# Swapping side chains on a minibinder for Rpo6

The target was the archaeal DNA-directed RNA polymerase subunit Rpo6.

Target sequence: MIGPPKLTRFERARIVGARALQIAMGAPILVEPPKAPANPIDIALQELESGILPITIRRTLPDETYQDIPLKWLFKS

Starting binder: GDFYLSEKEAEKILAEAPPFKSLEEVDAYMREKLGVKDKVEIPMDPKMSPSEIYLYLKLMVKAALAQNQ

Predicted complex (target, then binder):
Amino acid sequence: MIGPPKLTRFERARIVGARALQIAMGAPILVEPPKAPANPIDIALQELESGILPITIRRTLPDETYQDIPLKWLFKS
Amino acid sequence: GDFYLSEKEAEKILAEAPPFKSLEEVDAYMREKLGVKDKVEIPMDPKMSPSEIYLYLKLMVKAALAQNQ
């Protein structure tokens, strides 16, 4: 597997930022909505931490070799 | 291989941001500013206007700051 066995801080920021934008644009929320108003970043973090996001990330090295990694492989740590 | 982002650095990243045409440009800018060598692609990228691309930058910076705990 290319890279470490868990999400890097950059990968987490990238996922949360992209999802928070979708939520801010009105995308349906994939988790039980909080009872109090919550910002899109908090909602995206909840979605990521719950493991509900059906995503695969692609890690690409400088020599252009890559691996597609299902997010579920990274939550086993 | 990972990074730390201070609030002062976050403010500088936002202040120095050029006009972006795509999310890939934002990602490349952030990788450069944070010293990240490896590229990460995530298939959930939406189509966006220039103002929405700037909002993405702001949200990505805020998400990075949230990990400083």

Every structure and binding effect described here, however believable, was computed rather than measured.

## Trial 1

The first swaps were F3Y, R31A, D45E and A64K. Binder F3 and R31 lay against target F10, A64 grazed target R9 and A13, and D45 had no lasting contact. The resulting binder was predicted to bind far less avidly than the baseline, here the starting design.

No reliable pose emerged. Losing cover over target F10 or crowding a lysine beside R9 may have been responsible.

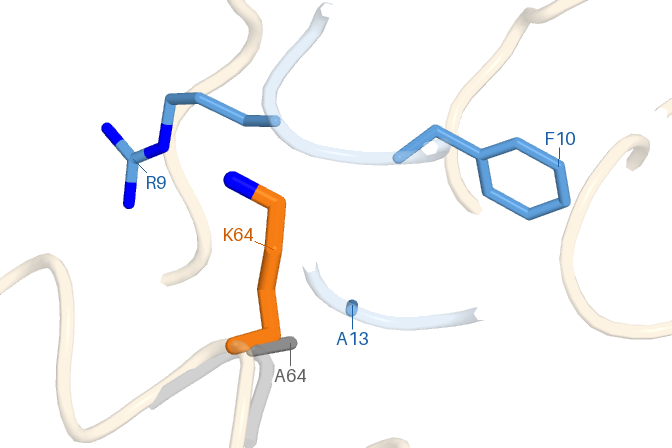
Binder swap A64K near target R9, F10 and A13, with the old side chain gray, the new one orange and target residues blue. Each close-up shows one of several predicted models, with close polar atoms joined by dashes; some don't hold up in repeat predictions, and the text doesn't count them.

## Trial 2

E41D was paired with Q67M. Binder E41 shared a backbone hydrogen bond with target R58, while Q67 touched target R9 and R12. Predicted binding improved, and this became the baseline.

D41 kept the backbone bond, and M67 additionally reached target A13. Methionine's flexible, nonpolar chain plausibly suited that alanine and the arginine stems, though neither swap was tested alone.

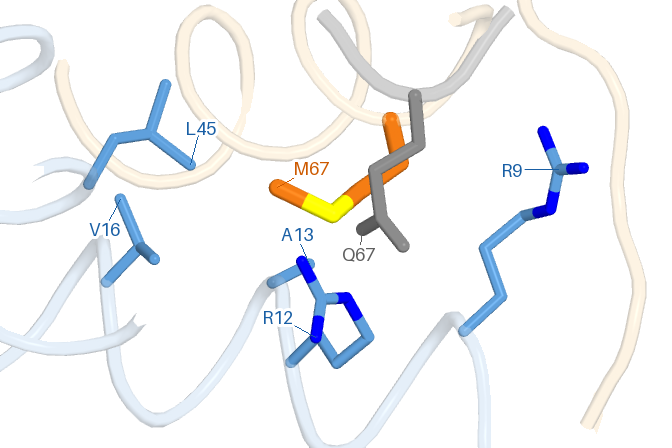
Binder swap Q67M with target R9, R12 and A13.

## Trial 3

E52M and M67H replaced residues touching target M25 and the R9, R12 and A13 patch, respectively. Binding was expected to fall, so both were discarded.

M52 still met target M25, but H67 lost its hold on the patch. A stiff, polar ring may have fitted poorly where methionine could bend.

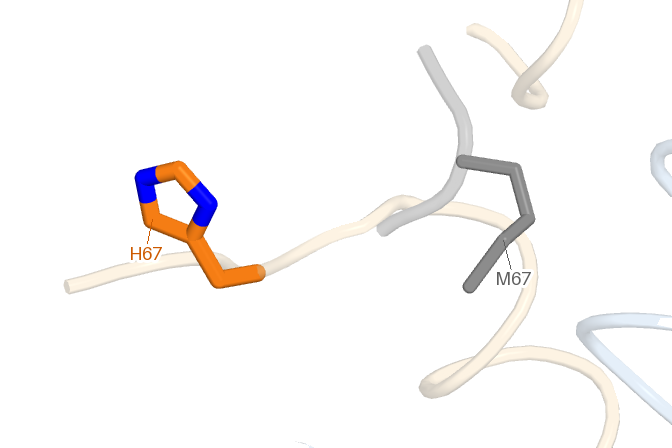
Binder swap M67H, with the old binder overlaid on the new pose and no target residue near enough to draw.

## Trial 4

Next came G1S and V40K. Binder G1 bonded to the backbone of target F10, and V40 nestled among target F10, E11, R14 and I57. Grafting these onto the baseline greatly loosened its modelled grip, and neither was kept.

S1 lost the bond, and K40 lay against target R59 instead. Lysine was probably too long and charged for valine's niche.

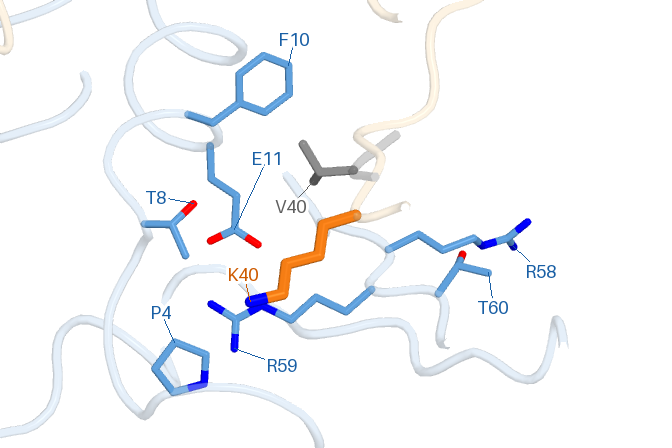
Binder swap V40K with target F10, E11 and R59.

## Trial 5

This trial combined K8E, V40I, D41E and A63V. Binder K8 had no stable contact, V40 filled its niche, D41 paired with target R58, and A63 faced target A13 and V16. The variant was predicted to bind far less avidly, and the baseline stood.

I40 no longer reached target R14 or I57, while V63 added target I41. Extra bulk may have displaced the binder, although D41E also undid part of trial 2.

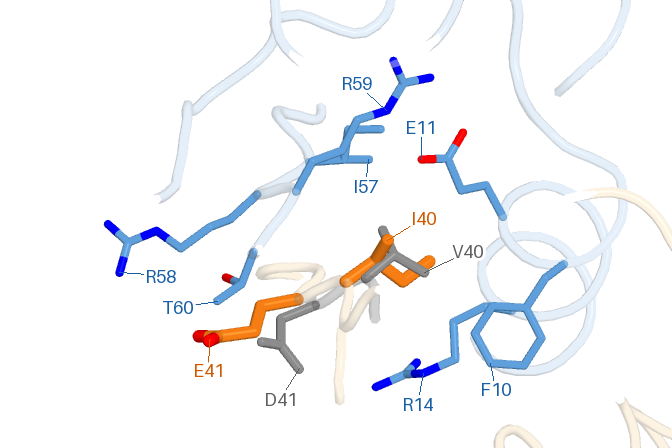
Binder swaps V40I and D41E with target F10, E11, R14, I57 and R58.

## Trial 6

D2F, D41Q, I42D and E52V came together. On the target, D2 had formed a salt bridge with R9, D41 had paired with R58, I42 had touched R14 and I15, and E52 had met M25. Computed binding weakened sharply, and the set was dropped.

The binder could not be placed with confidence. Putting a charge against nonpolar target I15 was one plausible cause, and removing the salt bridge another.

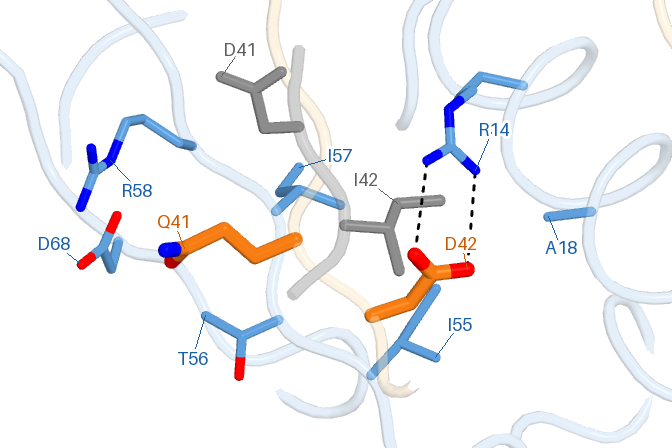
Binder swaps I42D and D41Q with target R14, A18, I57 and R58.

## Trial 7

The swaps were D38Q and M48F. Binder D38 hydrogen-bonded to target T8 near the likewise negative E11, and M48 rested on target L21. Binding was expected to hold roughly steady, and the baseline stayed.

Q38 bonded to both target T8 and E11, while F48 spanned target L21 and M25. These attractive-looking contacts did not explain the lack of gain.

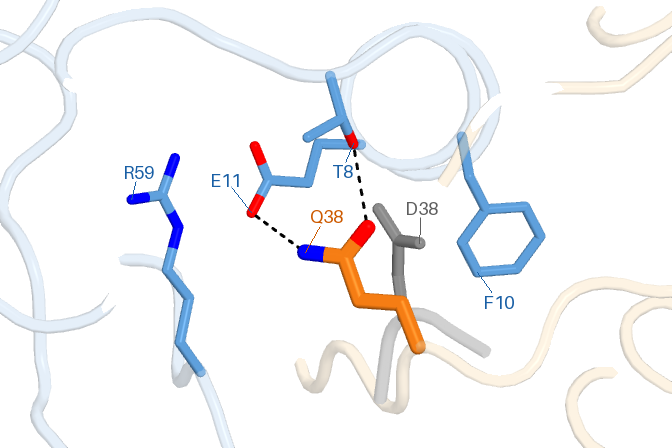
Binder swap D38Q with target T8, F10 and E11.

## Trial 8

This trial made F3W, D27E, E52W and L55I. Binder F3 touched target R9 and F10, D27 formed a salt bridge with target R14, and E52 and L55 met target M25 and L21. Together the swaps loosened the predicted grip and were discarded.

W52 spread farther across the target, but W3 lost target F10, E27 lost the salt bridge, and I55 only brushed target L21. Similar chemistry apparently could not substitute for shape.

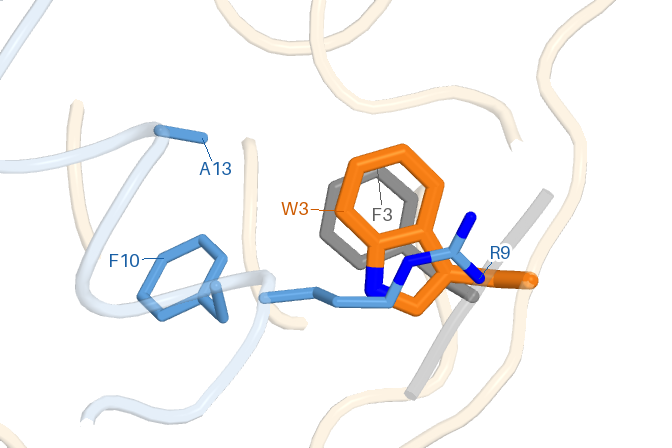
Binder swap F3W with target R9, F10 and A13.

## Trial 9

G1S, D38Q and M48F returned alongside M60L. Binder M60 lay against target A13 and R14, while G1, D38 and M48 met target F10, T8 and L21, respectively. This binder was predicted to bind more avidly and became the baseline.

Q38 and F48 repeated their trial 7 contacts, S1 grazed target F10, and L60 settled against target R14 and G17. Comparison with trial 7 pointed to M60L, G1S or both, perhaps because leucine filled the space over glycine. Serine's acceptance here also made V40K the likelier culprit in trial 4.

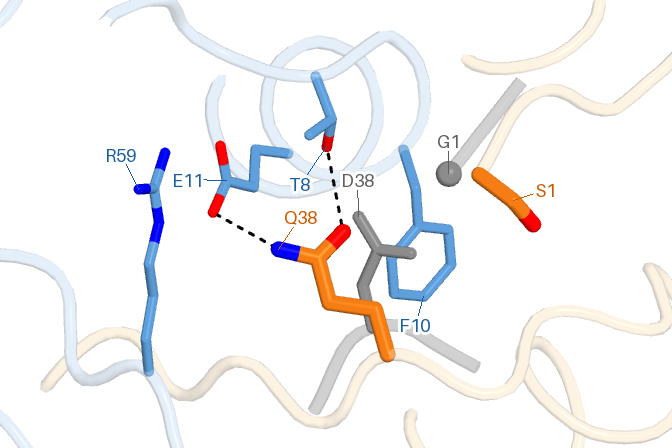
Binder swaps D38Q and G1S with target T8, F10 and E11.

## Trial 10

L23T and Y56L changed two residues touching target L21, with Y56 also covering target G17 and A18. Predicted binding weakened greatly, so the baseline remained.

Both new residues lost target L21, and binder Q38 lost its bonds to target T8 and E11. The smaller side chains probably left the target helix poorly covered.

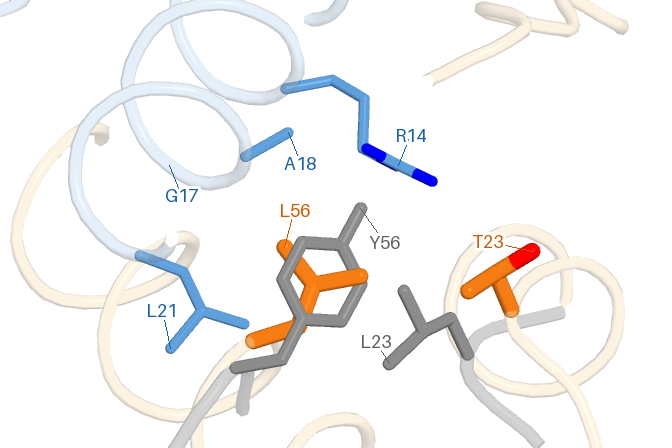
Binder swaps Y56L and L23T with target R14, G17, A18 and L21.

## Trial 11

A64Q accompanied M67R. Binder A64 skimmed target A13, and M67 occupied the target's R9, R12 and A13 patch. Binding was expected to fall steeply, and neither swap survived.

Q64 reached target F10 and A13, but R67 made no lasting contact. Repulsion from the target's arginines was a likely cause, possibly with crowding at binder position 64.

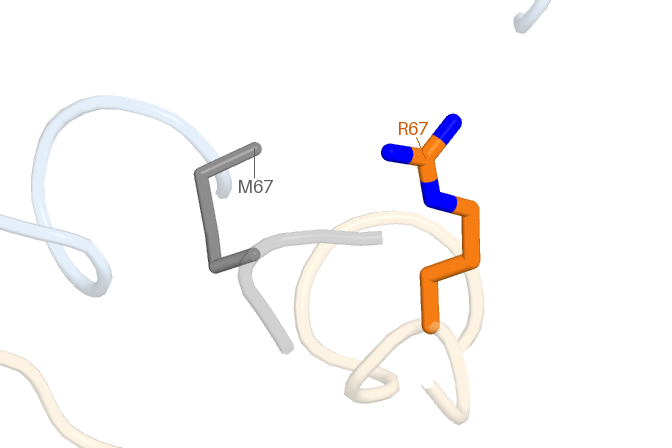
Binder swap M67R, with the old binder overlaid on the new pose and no target residue within drawing range.

## Trial 12

The next set was F3L, L23A, P43H and E52M. On the target, F3 had covered R9, F10 and A13, L23 had touched L21, P43 had grazed T56, and E52 had met M25. Adding these loosened the baseline's modelled grip, and they were dropped.

H43 gained a backbone bond with target T56, but L3 retained only target R9, and A23 lost contact. The missing nonpolar cover seemingly outweighed the new bond.

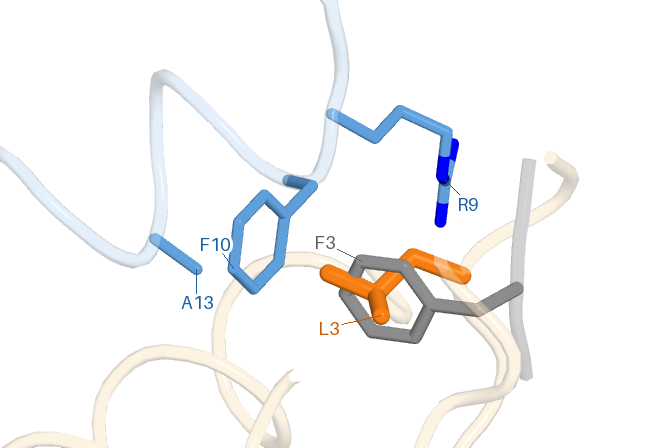
Binder swap F3L with target R9, F10 and A13.

## Trial 13

D41M and Y56E altered the backbone partner of target R58 and the ring over target G17, A18 and L21. The variant was predicted to bind less avidly and was set aside.

M41 preserved the backbone bond, whereas E56 touched only target L21. As with leucine in trial 10, losing the broad ring probably mattered.

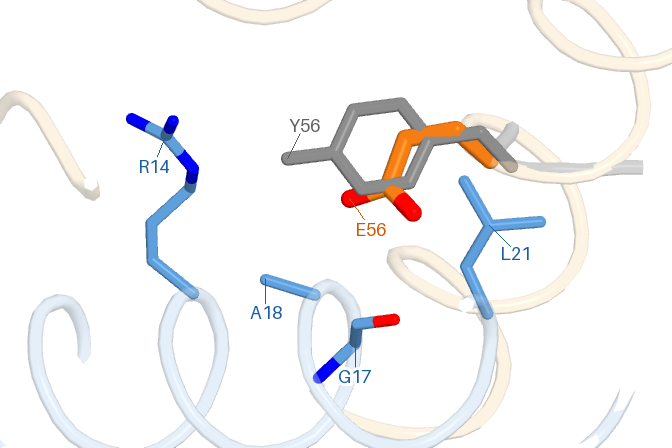
Binder swap Y56E with target R14, G17, A18 and L21.

## Trial 14

R31F was tried with P46M. Binder R31 leaned on target F10, and P46 had no regular partner. Computed binding was much weaker, leaving the baseline in place.

F31 still touched target F10 and M46 brushed target M25, but binder Q38 lost its bonds to target T8 and E11. Contacts at the swapped positions offered no clear explanation.

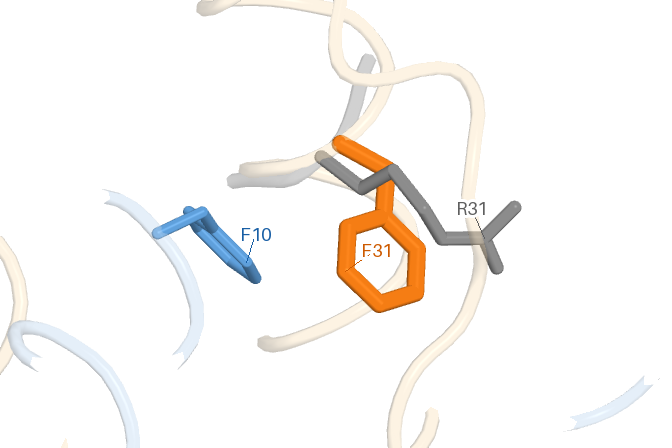
Binder swap R31F with target F10.

## Trial 15

E52Q and N68A both fell in the binder's third helix, where E52 touched target M25 and N68 skimmed target R9. Binding was expected to rise, and both joined the baseline.

Contacts were essentially unchanged and did not explain the gain. A neutral residue beside methionine, or alanine's preference for helices, might have helped.

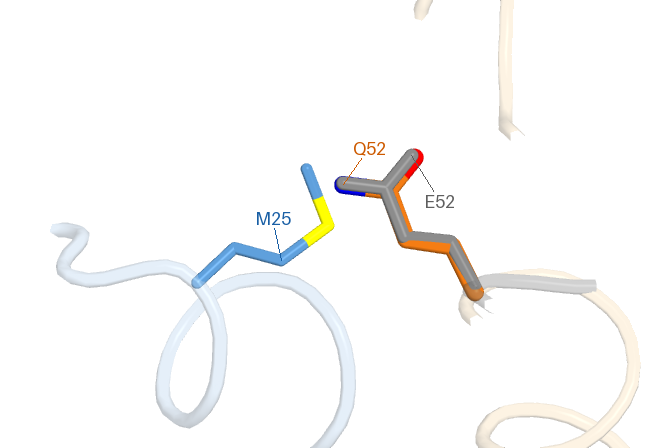
Binder swap E52Q with target M25.

## Trial 16

P46G and A66I changed a loop residue and a third-helix residue, neither in steady contact with the target. Grafting them onto the baseline tightened its predicted grip, and both were kept.

I66 reached target L45, plausibly extending the nonpolar interface. G46 made no lasting contact but may have relaxed its loop, since binder I42 and M44 gained target A18 and L21. The two effects could not be separated.

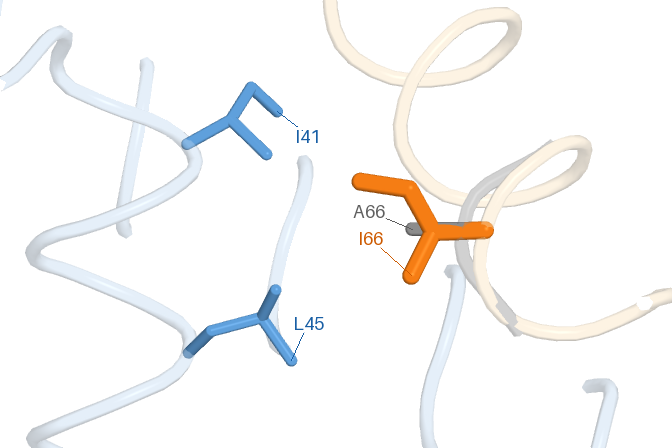
Binder swap A66I with target I41 and L45.

## What the target wants from a binder

The best design came from trial 16 and was predicted to bind far better than the start. It carried G1S, D38Q, E41D, P46G, M48F, E52Q, M60L, A66I, Q67M and N68A.

Final binder: SDFYLSEKEAEKILAEAPPFKSLEEVDAYMREKLGVKQKVDIPMDGKFSPSQIYLYLKLLVKAALIMAQ

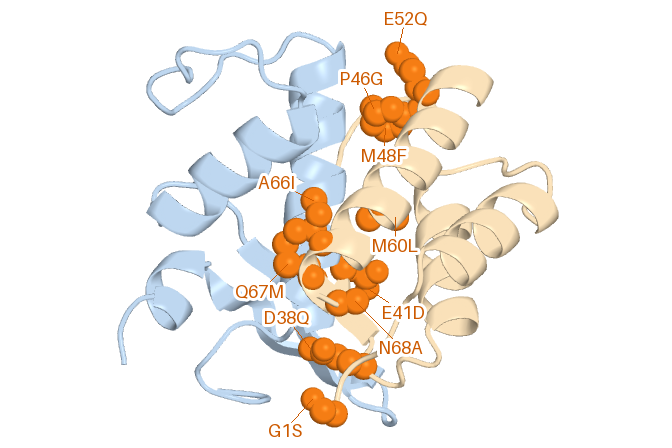
The final complex, with the target pale blue, the binder pale orange and side chains differing from the start as orange spheres.

The predictions favored fitted, largely nonpolar cover along the target helix from R9 to M25. That meant binder F3 against target F10, the Y56 ring and L60 over target G17, and L23, F48 and L55 around target L21. Flexible M67 suited the target's R9, R12 and A13 patch, with I66 reaching target L45. Binder V40 and I42 supplied compact packing beside backbone bonds from positions 39 and 41 to target T60 and R58. Favored polar residues included D27 for a salt bridge with target R14, Q38 beside target T8 and E11, and neutral Q52 at target M25.

The predictions disfavored sets that put charge at binder positions 40, 42, 56 or 67, enlarged the alanines at 63 or 64, shrank L23, or replaced F3, R31 or Y56. Because swaps always came in groups, each single-position preference remains an inference.